# Mutations in an antibody Fv directed at a bacterial acyl carrier protein

The surface that the binder comes to cover on its target, a bacterial acyl carrier protein, is a largely helical patch with an adjoining loop, where acidic, polar and hydrophobic side chains lie close together. The binder is an antibody Fv made of heavy-chain (HC) and light-chain (LC) variable domains. All structures and changes in binding described here are computed, and none is measured.

Target sequence: MQDFPIEELYRIMSEVFMQYDFAFRPDMGAKDVPGWDSLNHSVLMMDIGNATGVDLSPEETAKLPSIGALHALILERMAQLG

Starting design: VH: QVQLQESGPGLVKPSETLSLTCTVSGGSLSDGFNYWGWIRQPPGKGLEWIGSIDAMEVTYYNPSLKSRVTISVDTSKNQFSLKMNSMTAADTAVYYCARPQFIIIGAPRRIFLSILDYWGQGTLVTVSS VL: QSALTQPPSVSGAPGQRVAISCTGSSAYIGSGNPVHWYQQLPRTAPKLLIYGNNQRPSGVPDRFSGSQSGTSASLVITGLQPEDEADYFCQSYDRSLHTHVFGTGTKVTVL

Modelled complex:
Amino acid sequence: MQDFPIEELYRIMSEVFMQYDFAFRPDMGAKDVPGWDSLNHSVLMMDIGNATGVDLSPEETAKLPSIGALHALILERMAQLG
Amino acid sequence: QVQLQESGPGLVKPSETLSLTCTVSGGSLSDGFNYWGWIRQPPGKGLEWIGSIDAMEVTYYNPSLKSRVTISVDTSKNQFSLKMNSMTAADTAVYYCARPQFIIIGAPRRIFLSILDYWGQGTLVTVSS
Amino acid sequence: QSALTQPPSVSGAPGQRVAISCTGSSAYIGSGNPVHWYQQLPRTAPKLLIYGNNQRPSGVPDRFSGSQSGTSASLVITGLQPEDEADYFCQSYDRSLHTHVFGTGTKVTVL
């Protein structure tokens, strides 16, 4: 039932953070990823919205503990669009 | 409306560490996605960006000052702080805290604007024996 | 050396036009790096005057205008008023370096 694999999230993140050789992992938080500051977080939410149709608040998603948690939220919100 | 106020000593001895605090009111450091920054202006001279910290505690520093500057945040007190080591007479300046506003124009080719529309009143720091 | 250079001073009589240049390398002007302008009255913090090369915030009179071409930006004041006597600074931002860069500043004197 998932039509947004975590690898697609990694691709979006690589473009936003300009990290083309970085190995993302689901347990990473923002402080583990070079270039993940407040501005780029807002850009990331915009690009996720463009790719999935899900509107994510930069403020609420900044509190998420990991990339995996962000991915799970995206999938949850995509299911609600249904 | 967000307001910024600097506090700290007005006099620092050479070689010692400057410590300044900016208190934010009318808003929260953890609300929104803004950078919080420090700027200085020697008397009669121009403005110099010192560095910034955001709500995710990512810091960026002016390369010429990076070795002696630390910016930190205390969200429980709604404050952010500047420490600058090894002060000299050349560091005498008015120190401002500020909140840059970022504006993103265009898609997919984005243009990023960072404007400084929120400034504290400034505090003079004199470095003197 | 400063990354953004402005003339140290310009002057004009009331009602005249003055222009202030801001020049820098392509790293700071002209490669998707808009220029912003600030007015600083004595013993006050700078106030935003022009952003995004040519946009005026609410409350800024239309006699202030800005432009950018190549690696140079310009602030123009028409109809110069005595209250325009102040210091004026340009500024750009480099997202990749996360750097705010200010011009050297220009004092405008109203004769």

Residues are numbered sequentially along each chain, without a standard antibody scheme. Each candidate is made from, and compared with, the best design so far, called the working design. At the outset this is the starting Fv, which cannot be placed on the target with confidence.

## 1. HC positions 33 and 60

Mutating F to W at position 33 in CDR-H1 and Y to W at position 60 in CDR-H2 presumably leaves the binder on par with the working design. Both mutations enlarge an aromatic side chain, but the placement stays uncertain, so there are no reliable contacts to compare. Neither is kept.

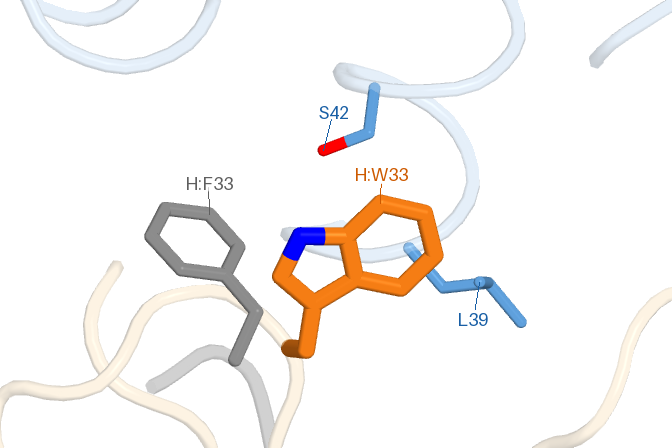
HC F to W at position 33 near target L39 and S42, with the earlier binder overlaid on the new pose, the old side chain gray, the new one orange and target residues blue. Throughout, dashed lines are the polar contacts of just the one model drawn; some don't hold up in repeat predictions, and the text doesn't count them.

## 2. HC positions 54 and 102

With D to I at position 54 in CDR-H2 and F to Y at position 102 in CDR-H3, predicted binding is worse. One mutation replaces a carboxylate with a branched hydrocarbon, and the other adds a hydroxyl to a ring. Without a dependable model of either complex, the loss cannot be traced to a contact, and both are dropped.

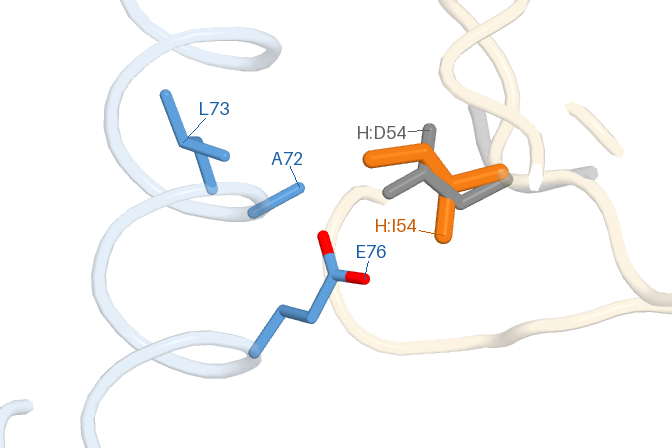
HC D to I at position 54 near target A72, L73 and E76, with the earlier binder overlaid on the new pose.

## 3. HC positions 32 and 54

The candidate with G to T at position 32 in CDR-H1 and D to H at position 54 is expected to associate less readily than the working design. Threonine restricts a flexible backbone, and histidine removes a negative charge. The binding geometry remains unresolved and offers no explanation, so the starting design stands.

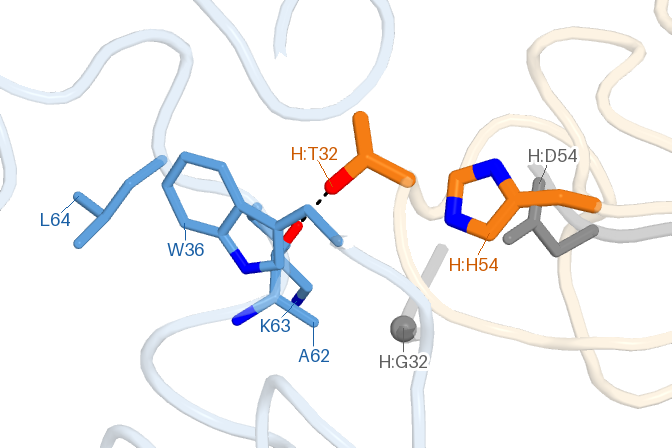
HC G to T at position 32 and D to H at position 54 with target W36, A62, K63 and L64, the earlier binder overlaid on the new pose.

## 4. HC position 35

Y to W at position 35 in CDR-H1 is likely a large improvement. Whereas the tyrosine version has no well-defined position on the target, the tryptophan hydrogen-bonds to target S38 and rests against target L39. An indole combines a hydrogen-bond donor with a broad nonpolar face, which plausibly suits a serine lying next to a leucine. This candidate becomes the working design.

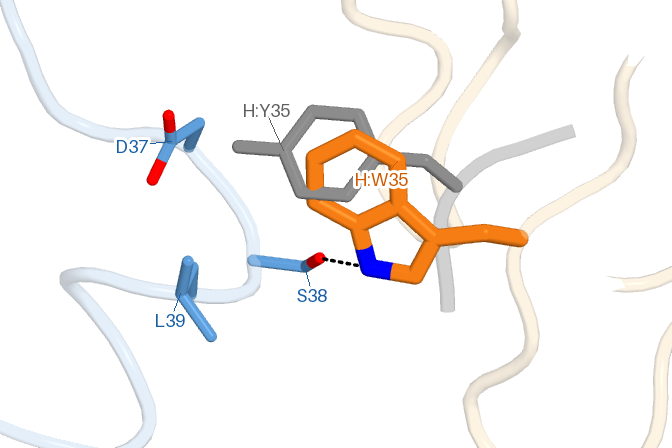
HC Y to W at position 35 beside target D37, S38 and L39.

## 5. HC position 33 and LC position 95

HC F to M at position 33 and LC R to K at position 95 in CDR-L3, when placed in the working design, shift predicted binding favorably. The methionine retains the phenylalanine's packing against target S38, H41, P58, E59 and A62 and adds a backbone-mediated hydrogen bond to S38. The lysine still touches target L39 and hydrogen-bonds to N40, but lacks the arginine's salt bridge to D37.

Nearby, HC W35 gains contact with target D37, and target V43 exchanges HC I104 for HC R110 as a neighbor. A flexible methionine may let the loop settle more comfortably, although the two mutations cannot be credited separately. Both are carried forward.

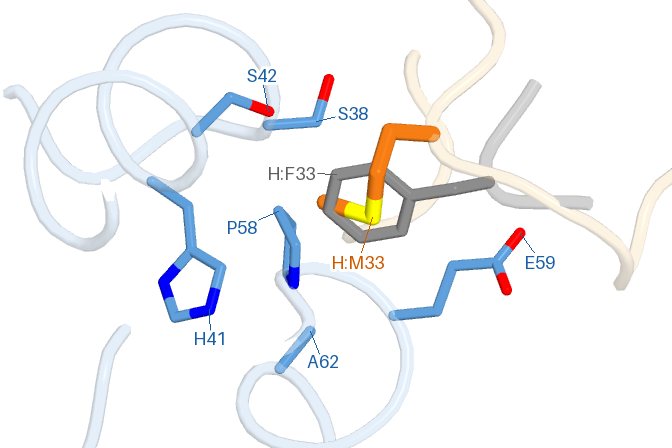
HC F to M at position 33 among target S38, H41, S42, P58, E59 and A62.

## 6. HC positions 35 and 110

Carrying W to Q at position 35 and R to L at position 110 in CDR-H3, the binder is predicted to underperform the working design. The glutamine keeps neither the tryptophan's packing on target D37 nor its hydrogen bond to S38. The leucine still meets target V43 but cannot reproduce the arginine's salt bridge to D47, and LC K95 also disengages from target L39 and N40. Either mutation could account for the decline, and neither is retained.

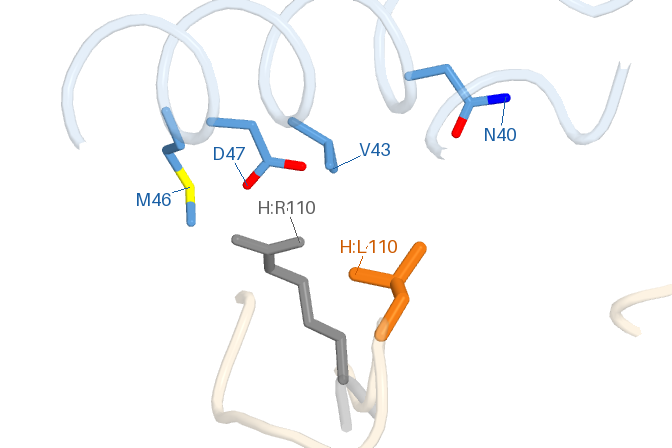
HC R to L at position 110 near target N40, V43, M46 and D47.

## 7. HC position 54

D to L at position 54 presumably makes the binder far inferior to the working design. The aspartate sits close to the like charge of target D37, but it also nestles against target S38 and hydrogen-bonds to both its side chain and its backbone. Leucine can form neither bond, and the Fv adopts a different pose, with the new residue against target A69, A72 and L73. The hydrogen bonds appear to be worth more than relief from the repulsion, and the aspartate stays.

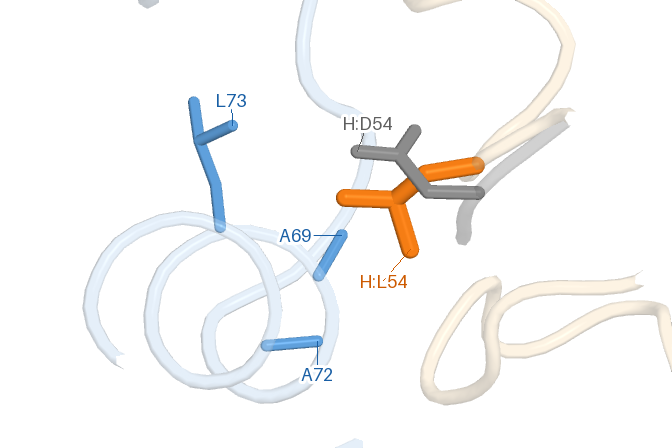
HC D to L at position 54 near target A69, A72 and L73, with the earlier binder overlaid on the new pose.

## 8. HC position 33

For M to R at position 33, computed binding is much worse. The methionine lies against target S38, H41, P58, E59 and A62, whereas the arginine variant has no trustworthy placement at all. Although E59 offers an opposite charge, a strongly hydrated guanidinium may fit poorly in a site that accommodates phenylalanine and methionine. The mutation is discarded.

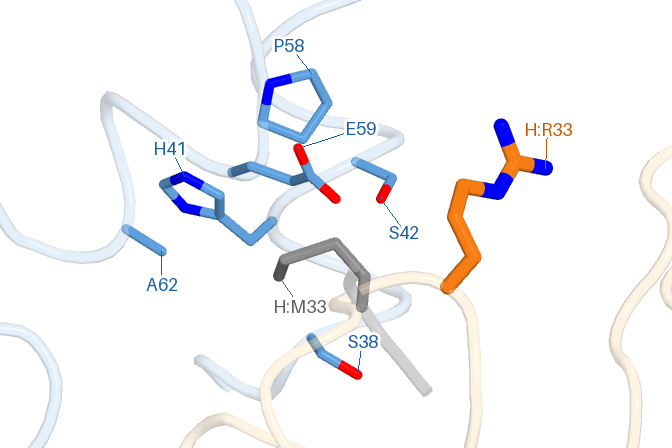
HC M to R at position 33, overlaid on the earlier design's pose, among target S38, H41, S42, P58, E59 and A62.

## 9. HC position 102

The variant with F to L at position 102 is expected to associate less readily than the working design. The phenyl ring leans on target L39, while the smaller leucine makes no persistent contact with the target. A new contact between HC M56 and target W36 does not make up the difference. Reach seems to matter here as well as hydrophobicity, and the phenylalanine remains.

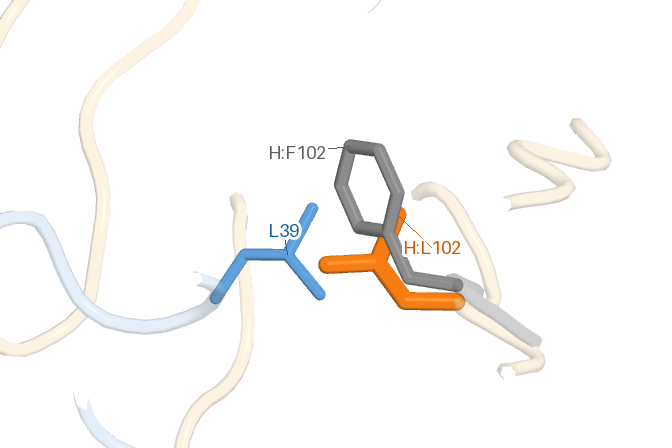
HC F to L at position 102 near target L39.

## 10. HC positions 32 and 110

G to L at position 32 together with R to E at position 110 is likely a large setback. The glycine's backbone hydrogen bond to target E59 gives way to one between the leucine and target S38, and the leucine packs against S38, P58, E59 and A62. The pose shifts, and HC M33 loses its packing on target S38, H41 and P58, as though crowded out.

The glutamate, meanwhile, gives up the arginine's contact with target V43 and its salt bridge to D47, which would now repel it. Crowding and charge reversal are both plausible causes, and the pair is set aside.

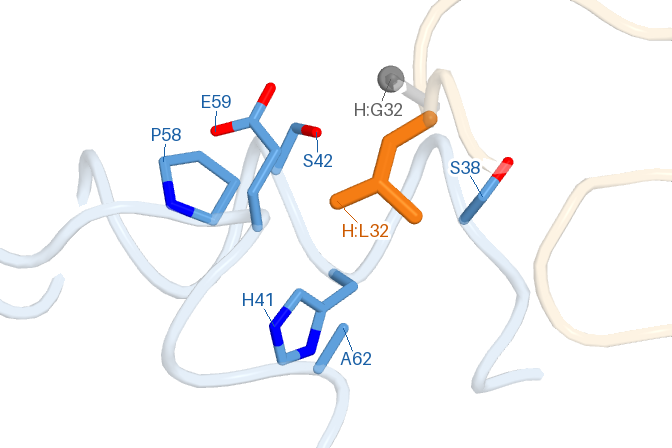
HC G to L at position 32 among target S38, H41, S42, P58, E59 and A62, with the earlier binder overlaid on the new pose.

## 11. HC positions 35 and 54

W to Y at position 35 and D to Y at position 54, introduced together, shift predicted binding sharply for the worse. The original residues both hydrogen-bond to target S38, and with two tyrosines the complex can no longer be modelled with confidence. This agrees with candidates 4 and 7, which test each position alone, but does not apportion the loss. The working design is unchanged.

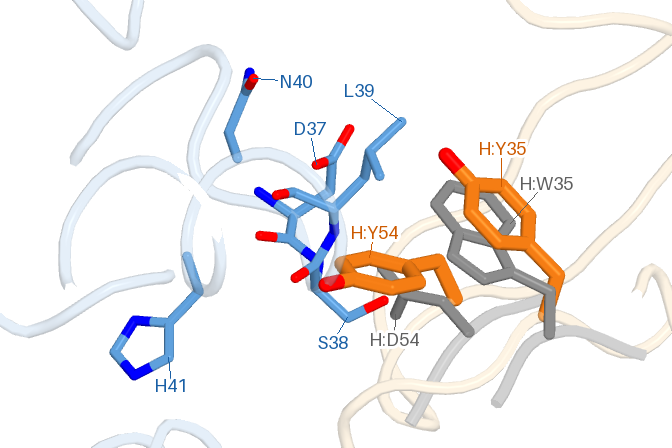
HC W to Y at position 35 and D to Y at position 54, overlaid on the earlier design's pose, near target D37, S38, L39, N40 and H41.

## 12. HC position 112

With F to R at position 112 in CDR-H3, the binder is predicted to fall short of the working design. The ring covers target L39 and V43, whereas the arginine instead hydrogen-bonds to target N40. LC K95 loses its own hold on N40 and L39, and HC R110 comes away from V43. The new polar bond seems a poor trade for nonpolar cover, and the phenylalanine is kept.

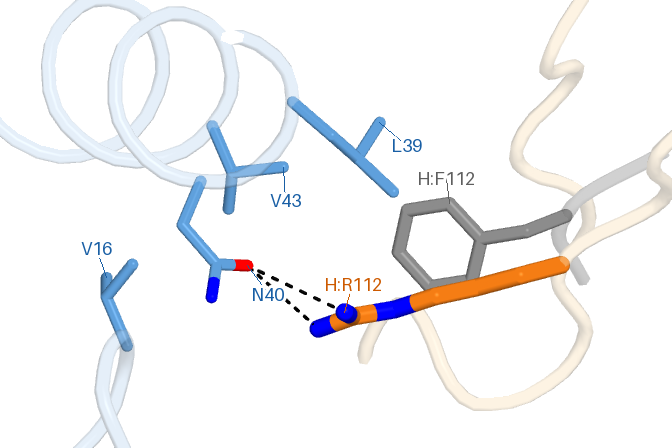
HC F to R at position 112 near target V16, L39, N40 and V43.

## 13. HC position 100

P to A at position 100 in CDR-H3 presumably makes the binder superior to the working design. Neither residue touches the target consistently, but HC M33 trades its packing on target S38, H41 and P58 for contact with L39. Removing the proline ring may free the backbone and let neighboring loops adjust, though the contacts alone do not explain the gain. The alanine is carried forward.

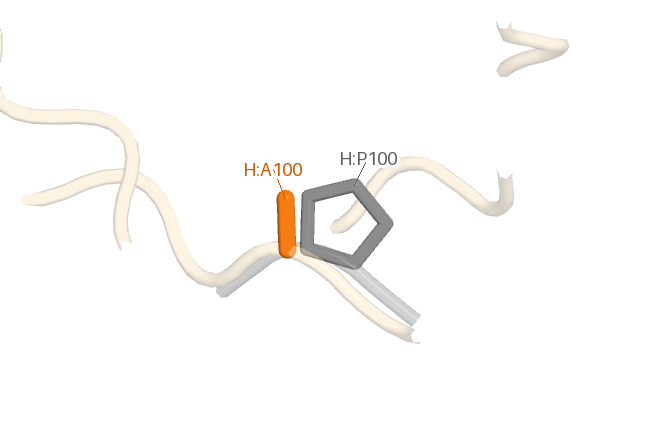
HC P to A at position 100, with no target residue close enough to be drawn.

## 14. HC position 105

For I to L at position 105 in CDR-H3, computed binding is roughly equivalent. These isomeric side chains are similarly hydrophobic, and neither has a lasting contact with the target, so little change is unsurprising. The isoleucine stays.

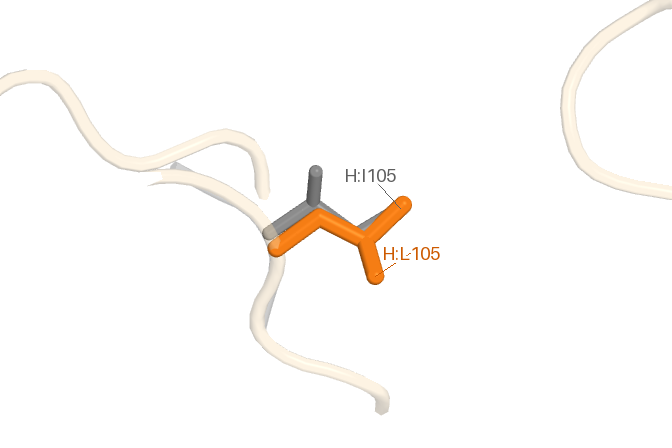
HC I to L at position 105, with no target residue within drawing range.

## 15. HC position 60

The variant with Y to F at position 60 is expected to associate far less readily than the working design. Both rings lie against target D37, but only tyrosine has a hydroxyl to hydrogen-bond with it. HC M33 also loses contact with target L39. The hydroxyl probably helps satisfy a partly covered carboxylate, and the tyrosine is retained.

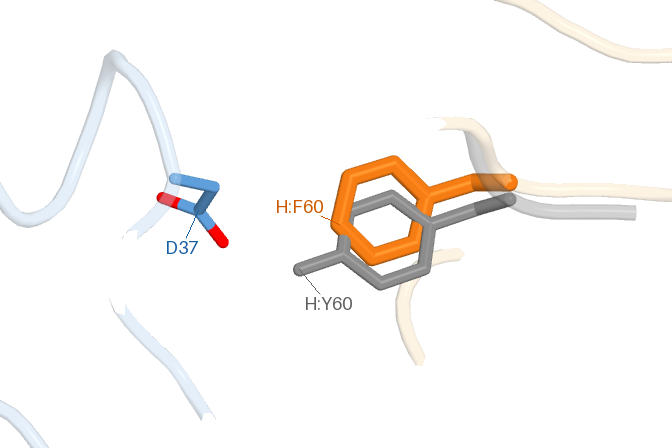
HC Y to F at position 60 beside target D37.

## The final design and what the target asks of a binder

The best design overall is candidate 13, which carries HC Y to W at position 35, F to M at position 33 and P to A at position 100, with LC R to K at position 95. It is predicted to bind far better than the starting Fv, through a confidently modelled interface.

Final design: VH: QVQLQESGPGLVKPSETLSLTCTVSGGSLSDGMNWWGWIRQPPGKGLEWIGSIDAMEVTYYNPSLKSRVTISVDTSKNQFSLKMNSMTAADTAVYYCARAQFIIIGAPRRIFLSILDYWGQGTLVTVSS VL: QSALTQPPSVSGAPGQRVAISCTGSSAYIGSGNPVHWYQQLPRTAPKLLIYGNNQRPSGVPDRFSGSQSGTSASLVITGLQPEDEADYFCQSYDKSLHTHVFGTGTKVTVL

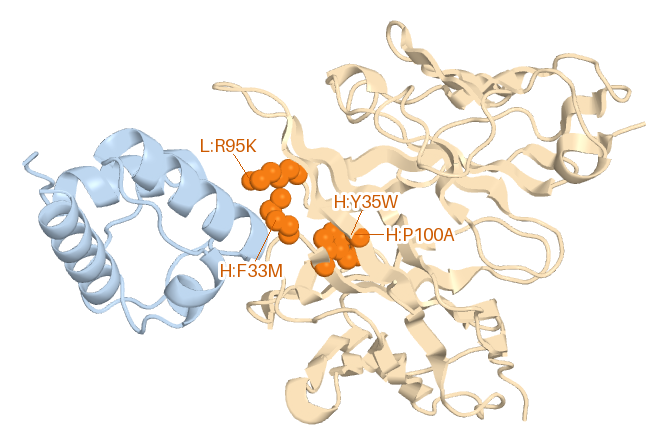
The whole final complex, with the target pale blue, the binder pale orange and the side chains that differ from the start shown as orange spheres.

The predictions favor nonpolar cover for target L39, V43 and M46. HC M33, F102, I104 and F112 converge on L39, with F112 also reaching V43 and I104 reaching M46. Phenylalanine is preferred to leucine at HC 102 and to arginine at HC 112.

At target D37 and S38, the predictions favor specific hydrogen-bonding partners: a tyrosine hydroxyl at HC 60 for D37, and an aspartate at HC 54 for S38, supported by the backbone of HC G32 and by packing from HC M56 and V58. Further polar contacts join HC S30 to target E59, LC K95 to target N40 and HC R110 to target D47, although none of these is tested in isolation.

Tryptophan is favored at HC 35 and alanine at HC 100. Neither is among the direct contacts of the final model, so their benefit there may lie in shaping the loops. The predictions argue against arginine at HC 33 or 112, a smaller side chain at HC 102, and any loss of the hydrogen-bonding groups at HC 54 and 60.